Client: The target is a VOC family protein from Chloroflexota: MRQLVELALFTQDVPALVAFYGNLLGGPPAFQSEGMALFQLEGLHIMIHHREPPEPGYEADPDWPPNEDHFAVAVRSLDEDWVESTFGSAPGSIPPATYPWGRSAYTRDPDGRLVEMQET

The starting nanobody, numbered sequentially along its chain, is: QVQLAETGGGLVQPGGARTLSCAASESLSGVKIMGWYRQAPGKPRELVAEITAYGYTFYGDSLKGRFTISRDNAANTVNLQMNNLAPEDTALYYCNALYSYGLDFGEYWGQGTQVTVSS

Predicted complex (target, then binder):
């Protein structure tokens, strides 16, 4: 059984989400900067990511995953798990690729929720 | 373990330009955010610039658009282009990175590189 490892939350106001989740969880984030924060729970990271129209001149790669809330599941081999699955048939799926954060693939559940598969 | 190494420091004349580079000893895969901080004598360490994995950039207010951070995934580096340098930019500049992937987490700092702008 694969393991849920990350909840990714995207916001235009990182300090506001940190304040809310710090109060809810009963402790400070393990890391905070202008562009992100990390709450380290047992068996799960909550990753808070800044999102907005970037500074003038920034253009998103159309093949990059959308800046939207999602959760991530750890997988051993994206190439095997992706090829032998129907995850790539979901509308808006993004096949395995190497990103600054690592090797990931993205799919959507039947209601359209974004799900990340992180190769670990 | 990730080790960060800054290069590009040194003496520069007022109005000059410089590019600092930060290279990781291992793959930048899993690095969620990288940044540059600086510390001048008698002052607290302050943010210069940071760049997220999604390409969003943030800058310290005192820099007024003179500095540009960028990430080069092919070279596994993050760079800081500094223009129109002034004596108040004299400081020890540190590279910083947050690694987080799966349940692994670590914050890493370089040893710093000195930038000195002659008066």

Consultant: Every structure and outcome here is a computed prediction, not a laboratory measurement.

Client: Does Phe105Arg retain, exceed or fall short of the starting template's binding?

Consultant: It is predicted to fall far short. Phe105, in CDR3, rests against the target's Ala30, Phe31 and Leu38, a greasy patch that probably accepts a charge poorly. The mutant's placement is too uncertain to assign new contacts.

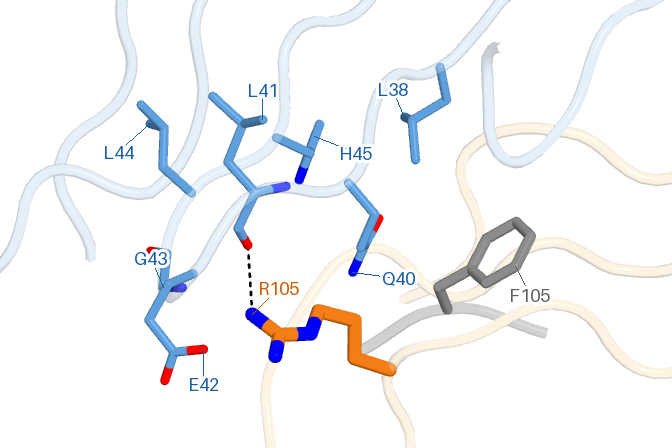
Phe105Arg near target Leu38, Gln40 and His45, with the old side chain gray, the new one orange and target residues blue. In every panel, a dashed line is a polar contact in that particular model; a bond that most other predictions lack is treated as absent in the text.

Client: How does Ser29Thr with Tyr54Ser rank against the template?

Consultant: Level, as predicted. In CDR1, Thr29 meets the target's Gly102, which serine only grazes. In CDR2, Ser54 gives up tyrosine's packing on target Phe10, His49, Asn67 and Trp101. That ring may be dispensable, unless Thr29 compensates.

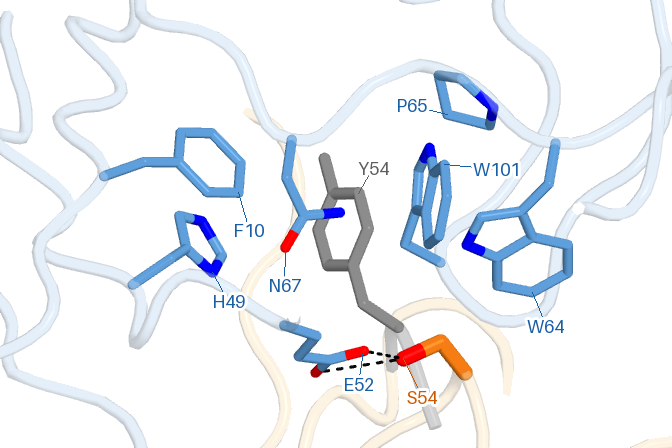
Tyr54Ser with target Phe10, His49, Asn67 and Trp101.

Client: Does Ser29Gly bind more tightly or more loosely?

Consultant: Neither, in the prediction. Serine and glycine both just brush the target's loop around Pro100 and Trp101, so there seems little to lose.

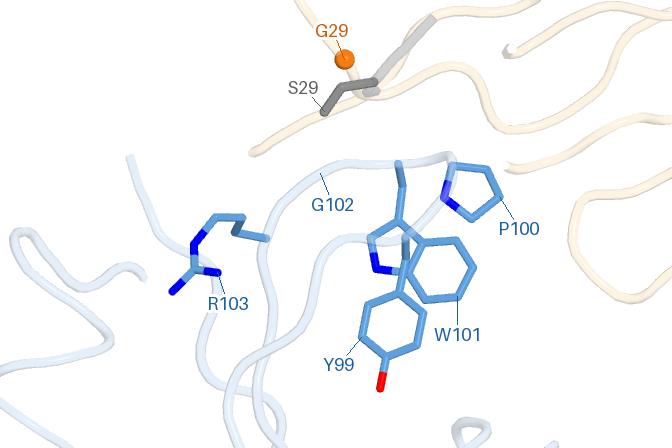
Ser29Gly beside the target stretch from Tyr99 to Arg103.

Client: Summarise the consequence of Gly55Ser with Leu103Tyr.

Consultant: Predicted binding is unaltered. CDR2 position 55 makes no lasting contact either way. In CDR3, Tyr103 keeps leucine's contact with target Val5 but trades Gly43 and Leu44 for Gln3 and Ala74. The binder's Phe105 gains target Gln40, while its Gly102 loses a backbone hydrogen bond to His45.

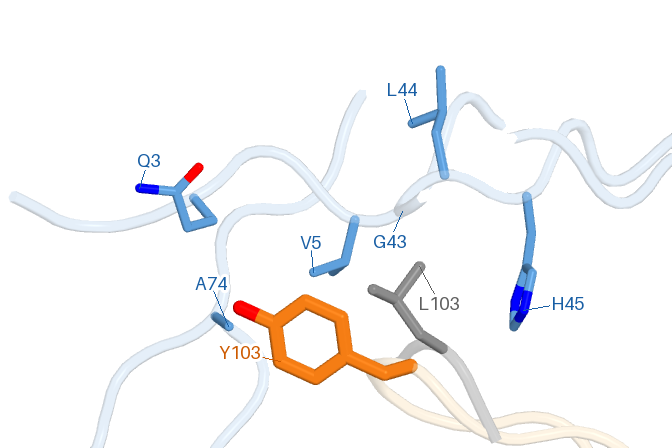
Leu103Tyr with target Gln3, Val5, Leu44 and Ala74.

Client: Would Gly30Gln with Phe58Met outcompete the template?

Consultant: No, it is predicted to lose. Gln30 in CDR1 keeps the backbone hydrogen bonds to target Pro100 and Trp101 and adds packing on Trp101. Met58 in CDR2 holds target Glu34 but loses phenylalanine's contacts with Gly35 and His50. The binder's Thr52 and Leu98 also lose target Gly35 and Met36, respectively. Removing the flat ring may loosen this region, but neither substitution is tested alone.

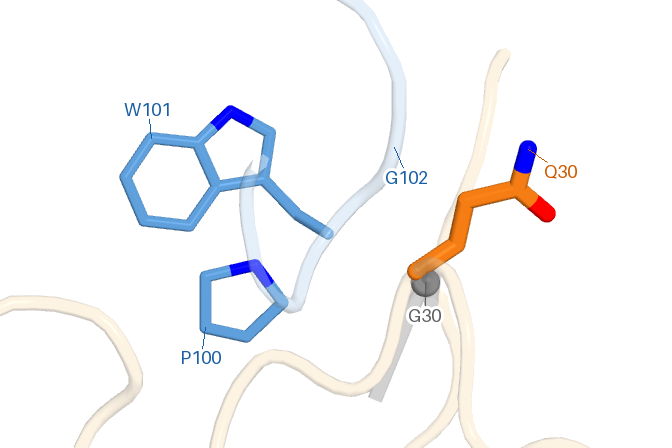
Gly30Gln beside target Pro100, Trp101 and Gly102.

Client: What consequence do Tyr101Ile and Gly102Leu have together?

Consultant: None is predicted. In CDR3, Ile101 gives up tyrosine's packing and its hydrogen bonds to target Ser104 and the backbone of Arg103 and Glu119. Leu102 loses glycine's backbone bond to target Gln118 but adds packing on Val5, Ala74 and Thr120, perhaps offsetting the losses.

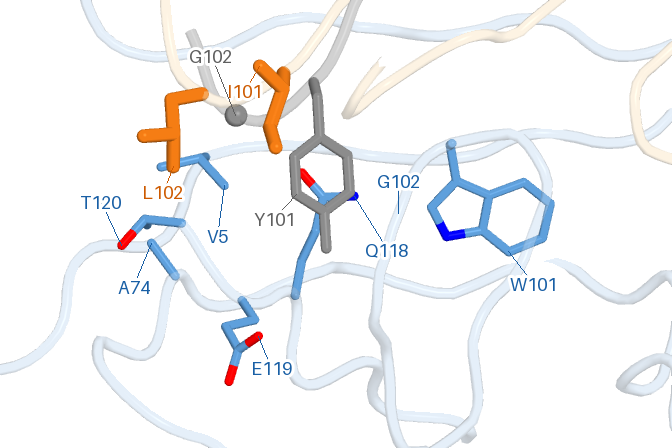
Tyr101Ile and Gly102Leu with target Val5, Ala74, Gln118 and Thr120.

Client: Does Ile33Lys retain, exceed or fall short of the template's binding?

Consultant: It exceeds it in the prediction and becomes the template. Lysine's long hydrocarbon stem preserves this CDR1 position's packing on target Phe31 and Met36, though not Gly35. The binder's Ala53 gains target Pro100, and its Gly102 loses the bond to Gln118. No new salt bridge appears, and these contacts leave the gain unexplained.

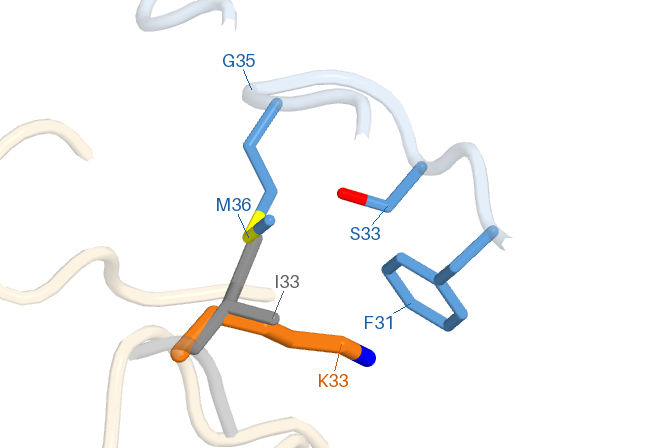
Ile33Lys with target Phe31, Ser33, Gly35 and Met36.

Client: Where does Leu28Phe rank against this template?

Consultant: Level with it, by prediction. Leu28 in CDR1 only skims the target's Pro100, and phenylalanine finds no consistent partner, so the extra bulk seems unused.

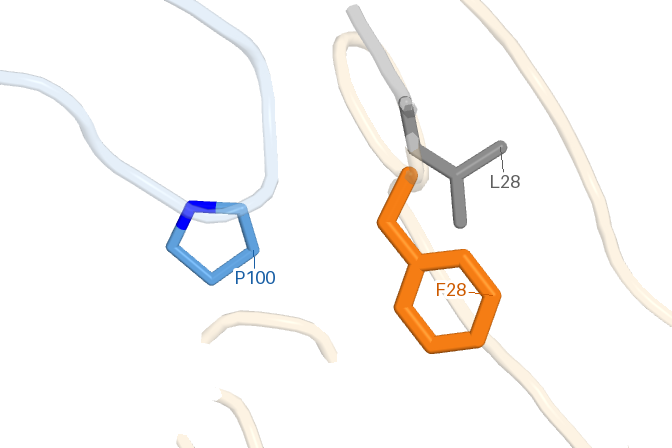
Leu28Phe with target Pro100.

Client: Is Ser29Met a tighter or looser binder?

Consultant: It is expected to bind about as well. Methionine reaches the target's Gly102, as threonine does. The binder's Gly102 regains its bond to target Gln118, while Tyr101 loses Thr120. Position 29 appears tolerant of size.

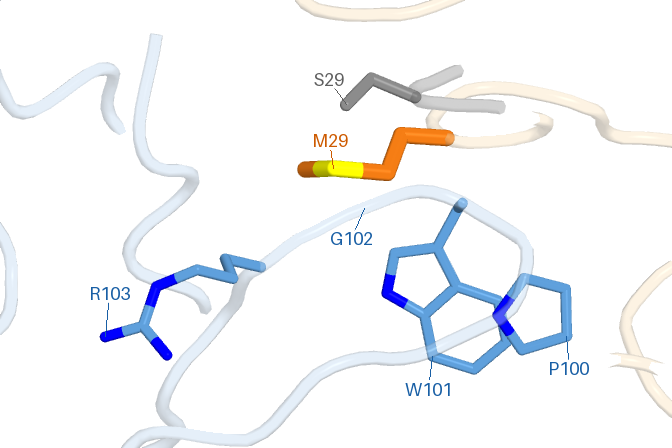
Ser29Met beside target Pro100, Trp101, Gly102 and Arg103.

Client: Summarise the effect of Leu103Thr.

Consultant: Computed binding is unaltered. The shorter threonine loses target Val5 and Leu44 but keeps Gly43 and the backbone hydrogen bond to His45. Leucine's hydrophobic reach apparently adds little.

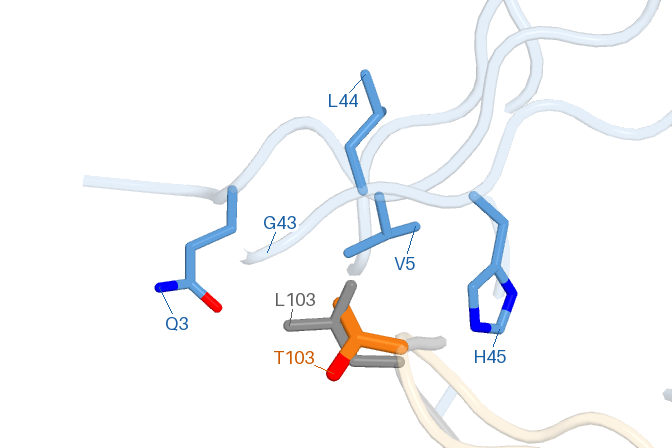
Leu103Thr with target Val5, Gly43, Leu44 and His45.

Client: Would Lys32Arg with Leu98Phe outcompete the template?

Consultant: Yes, it is predicted to, and both substitutions join the template. Arg32 in CDR1 keeps the salt bridge to target Glu6 and packing on Met47 and Trp101, but loses Met36. Phe98 in CDR3 adds target Leu38 to leucine's contacts with Phe31 and Met36, while Tyr54 loses target Pro65. Fuller coverage of the hydrophobic patch could explain the gain, but so could arginine's broader charged group.

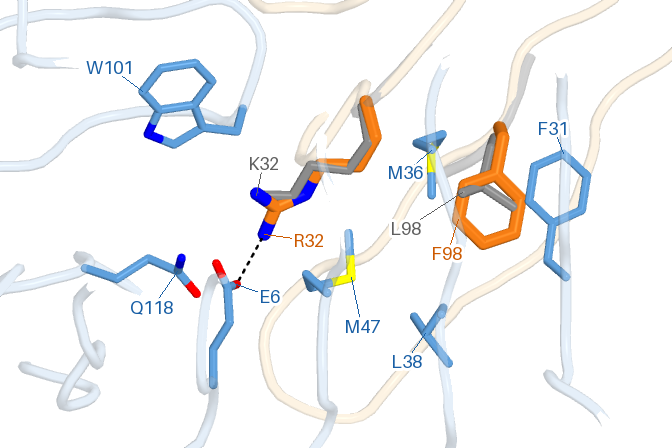
Lys32Arg and Leu98Phe with target Glu6, Phe31, Met36, Leu38 and Met47.

Client: What does Tyr56Gln do to binding?

Consultant: Predicted binding is unchanged. In CDR2, glutamine still lies against target His50 and Glu52, but loses tyrosine's packing on Arg51 and hydrogen bonds to Asn67 and the Glu52 backbone. Elsewhere, Tyr54 regains target Pro65 and Lys33 loses Phe31. The tyrosine's bonds may be worth little more than the bonds to water that replace them.

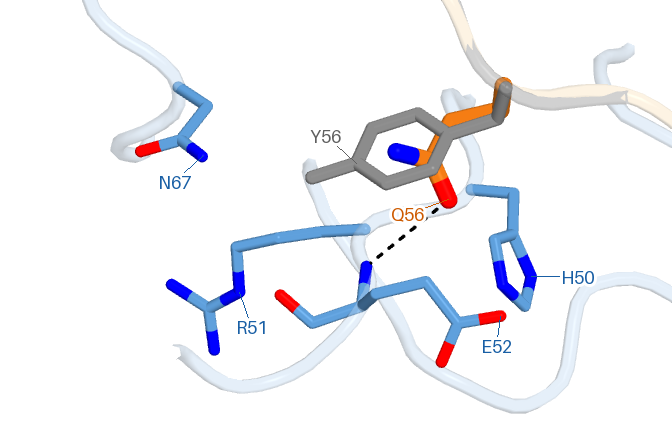
Tyr56Gln with target His50, Arg51, Glu52 and Asn67.

Client: Does Val31Ile with Tyr101Arg retain, exceed or fall short of the template's binding?

Consultant: It is predicted to exceed it, and both are carried forward. Ile31 in CDR1 keeps valine's backbone bond to target Pro100. Tyr101 in this template rests on target Thr120, whereas arginine packs on Gly102 and Gln118 and hydrogen-bonds to Ser104 and the backbone of Trp101, Arg103 and Glu119. Arg32 also regains target Met36, while Ser100 loses its bond to His45. Arginine's multiple donors suit backbone carbonyls and may drive the gain, though isoleucine could contribute.

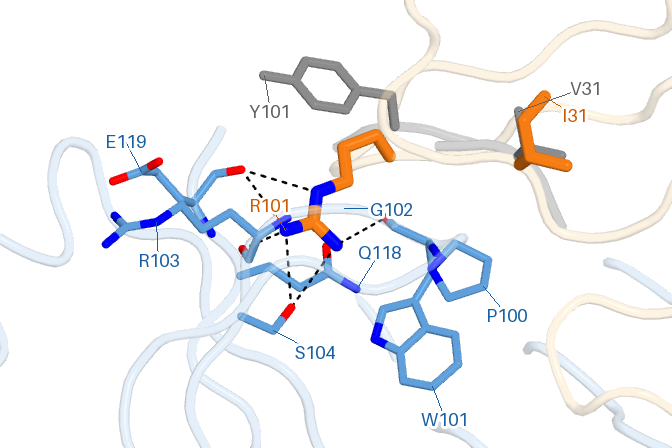
Tyr101Arg and Val31Ile with target Pro100, Trp101, Ser104, Gln118 and Glu119.

Client: How does Phe98Trp with Asp104Tyr rank?

Consultant: Below the template, as predicted. Trp98 keeps phenylalanine's contacts and adds target Met47, while position 104 in CDR3 only grazes target His45 either way. Lys33 loses target Met36, although Ile31 gains packing on Pro100 and Tyr54 on Pro65. Tryptophan may crowd the patch, or losing aspartate may affect the loop; the pair cannot tell us which.

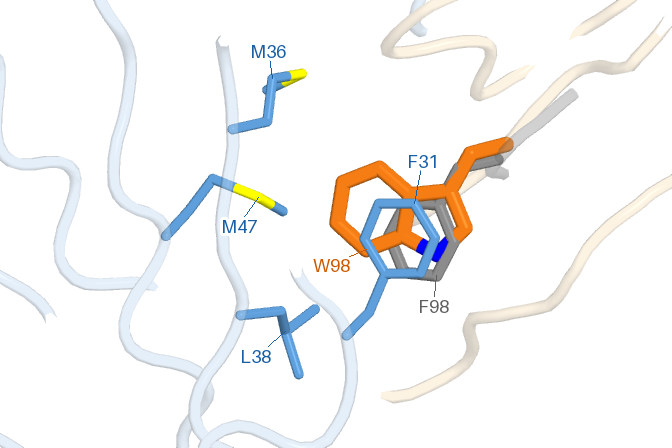
Phe98Trp with target Phe31, Met36, Leu38 and Met47.

Client: Does Tyr54Gln with Leu103Ser bind more tightly or more loosely?

Consultant: Neither; predicted binding is similar. Of tyrosine's partners, Gln54 keeps only target Phe10. Ser103 sheds leucine's packing but retains the backbone bond to target His45. The binder's Ser100 regains its bond to His45, and its Gly102 loses the one to Gln118. Again, both large side chains look replaceable.

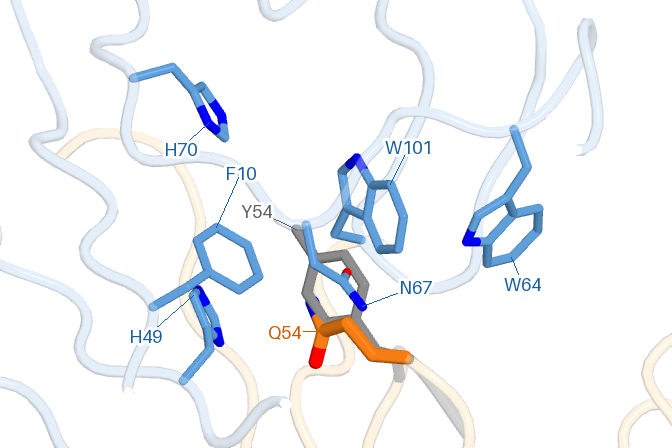
Tyr54Gln with target Phe10, His49, Asn67 and Trp101.

Client: Summarise the consequence of Glu107Trp.

Consultant: Greatly reduced binding is predicted. Both side chains at this CDR3 position lie against target Phe31, and Ser100 even regains its bond to His45, so the contacts do not account for the drop. The charge or smaller size of glutamate may help the loop keep its shape.

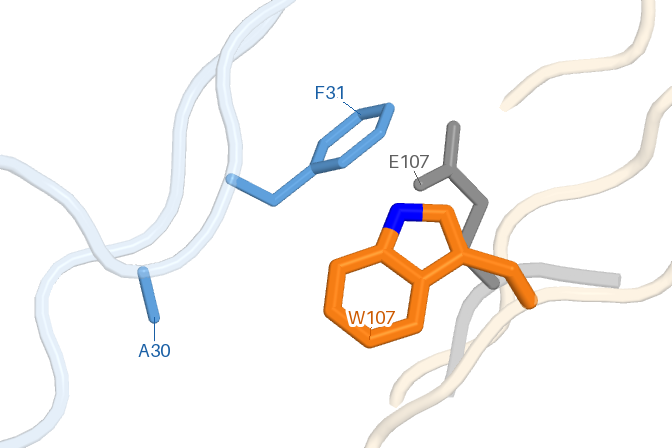
Glu107Trp with target Ala30 and Phe31.

Client: Which design comes out best?

Consultant: The template carrying Val31Ile, Lys32Arg, Ile33Lys, Leu98Phe and Tyr101Arg, which has a confidently modelled interface and is predicted to bind far better than the starting nanobody: QVQLAETGGGLVQPGGARTLSCAASESLSGIRKMGWYRQAPGKPRELVAEITAYGYTFYGDSLKGRFTISRDNAANTVNLQMNNLAPEDTALYYCNAFYSRGLDFGEYWGQGTQVTVSS

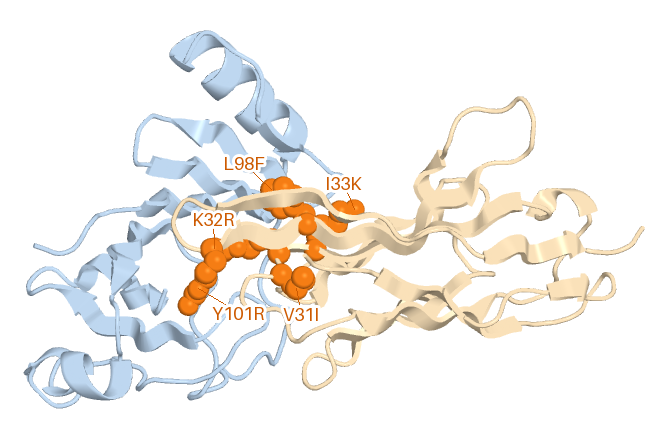
The final complex, with the target pale blue, the binder pale orange and side chains that differ from the start as orange spheres.

Client: What does this target want from a binder?

Consultant: The predictions favor phenylalanines at binder positions 98 and 105, covering the target's hydrophobic patch of Ala30, Phe31, Met36 and Leu38, with Lys33 alongside and Glu107 retained. They favor a positive residue at 32 facing target Glu6, and a long hydrogen-bond donor at 101 reaching Ser104 and nearby backbone. Arg32, Phe98 and Arg101 all arrive in paired substitutions, so their individual worth is uncertain.

In the best model, the backbone of binder residues 30 and 31 holds the target's Pro100 loop, while Glu50 and Phe58 hold the loop around its Glu34. Glu50 is never varied. Binder positions 28, 29, 54, 55, 56 and 103 tolerate the changes tried, even where contacts disappear.

The clearest things to avoid are arginine at 105 and tryptophan at 107, followed by the pairs Gly30Gln with Phe58Met and Phe98Trp with Asp104Tyr. Extra bulk or extra contact alone does not reliably improve predicted binding.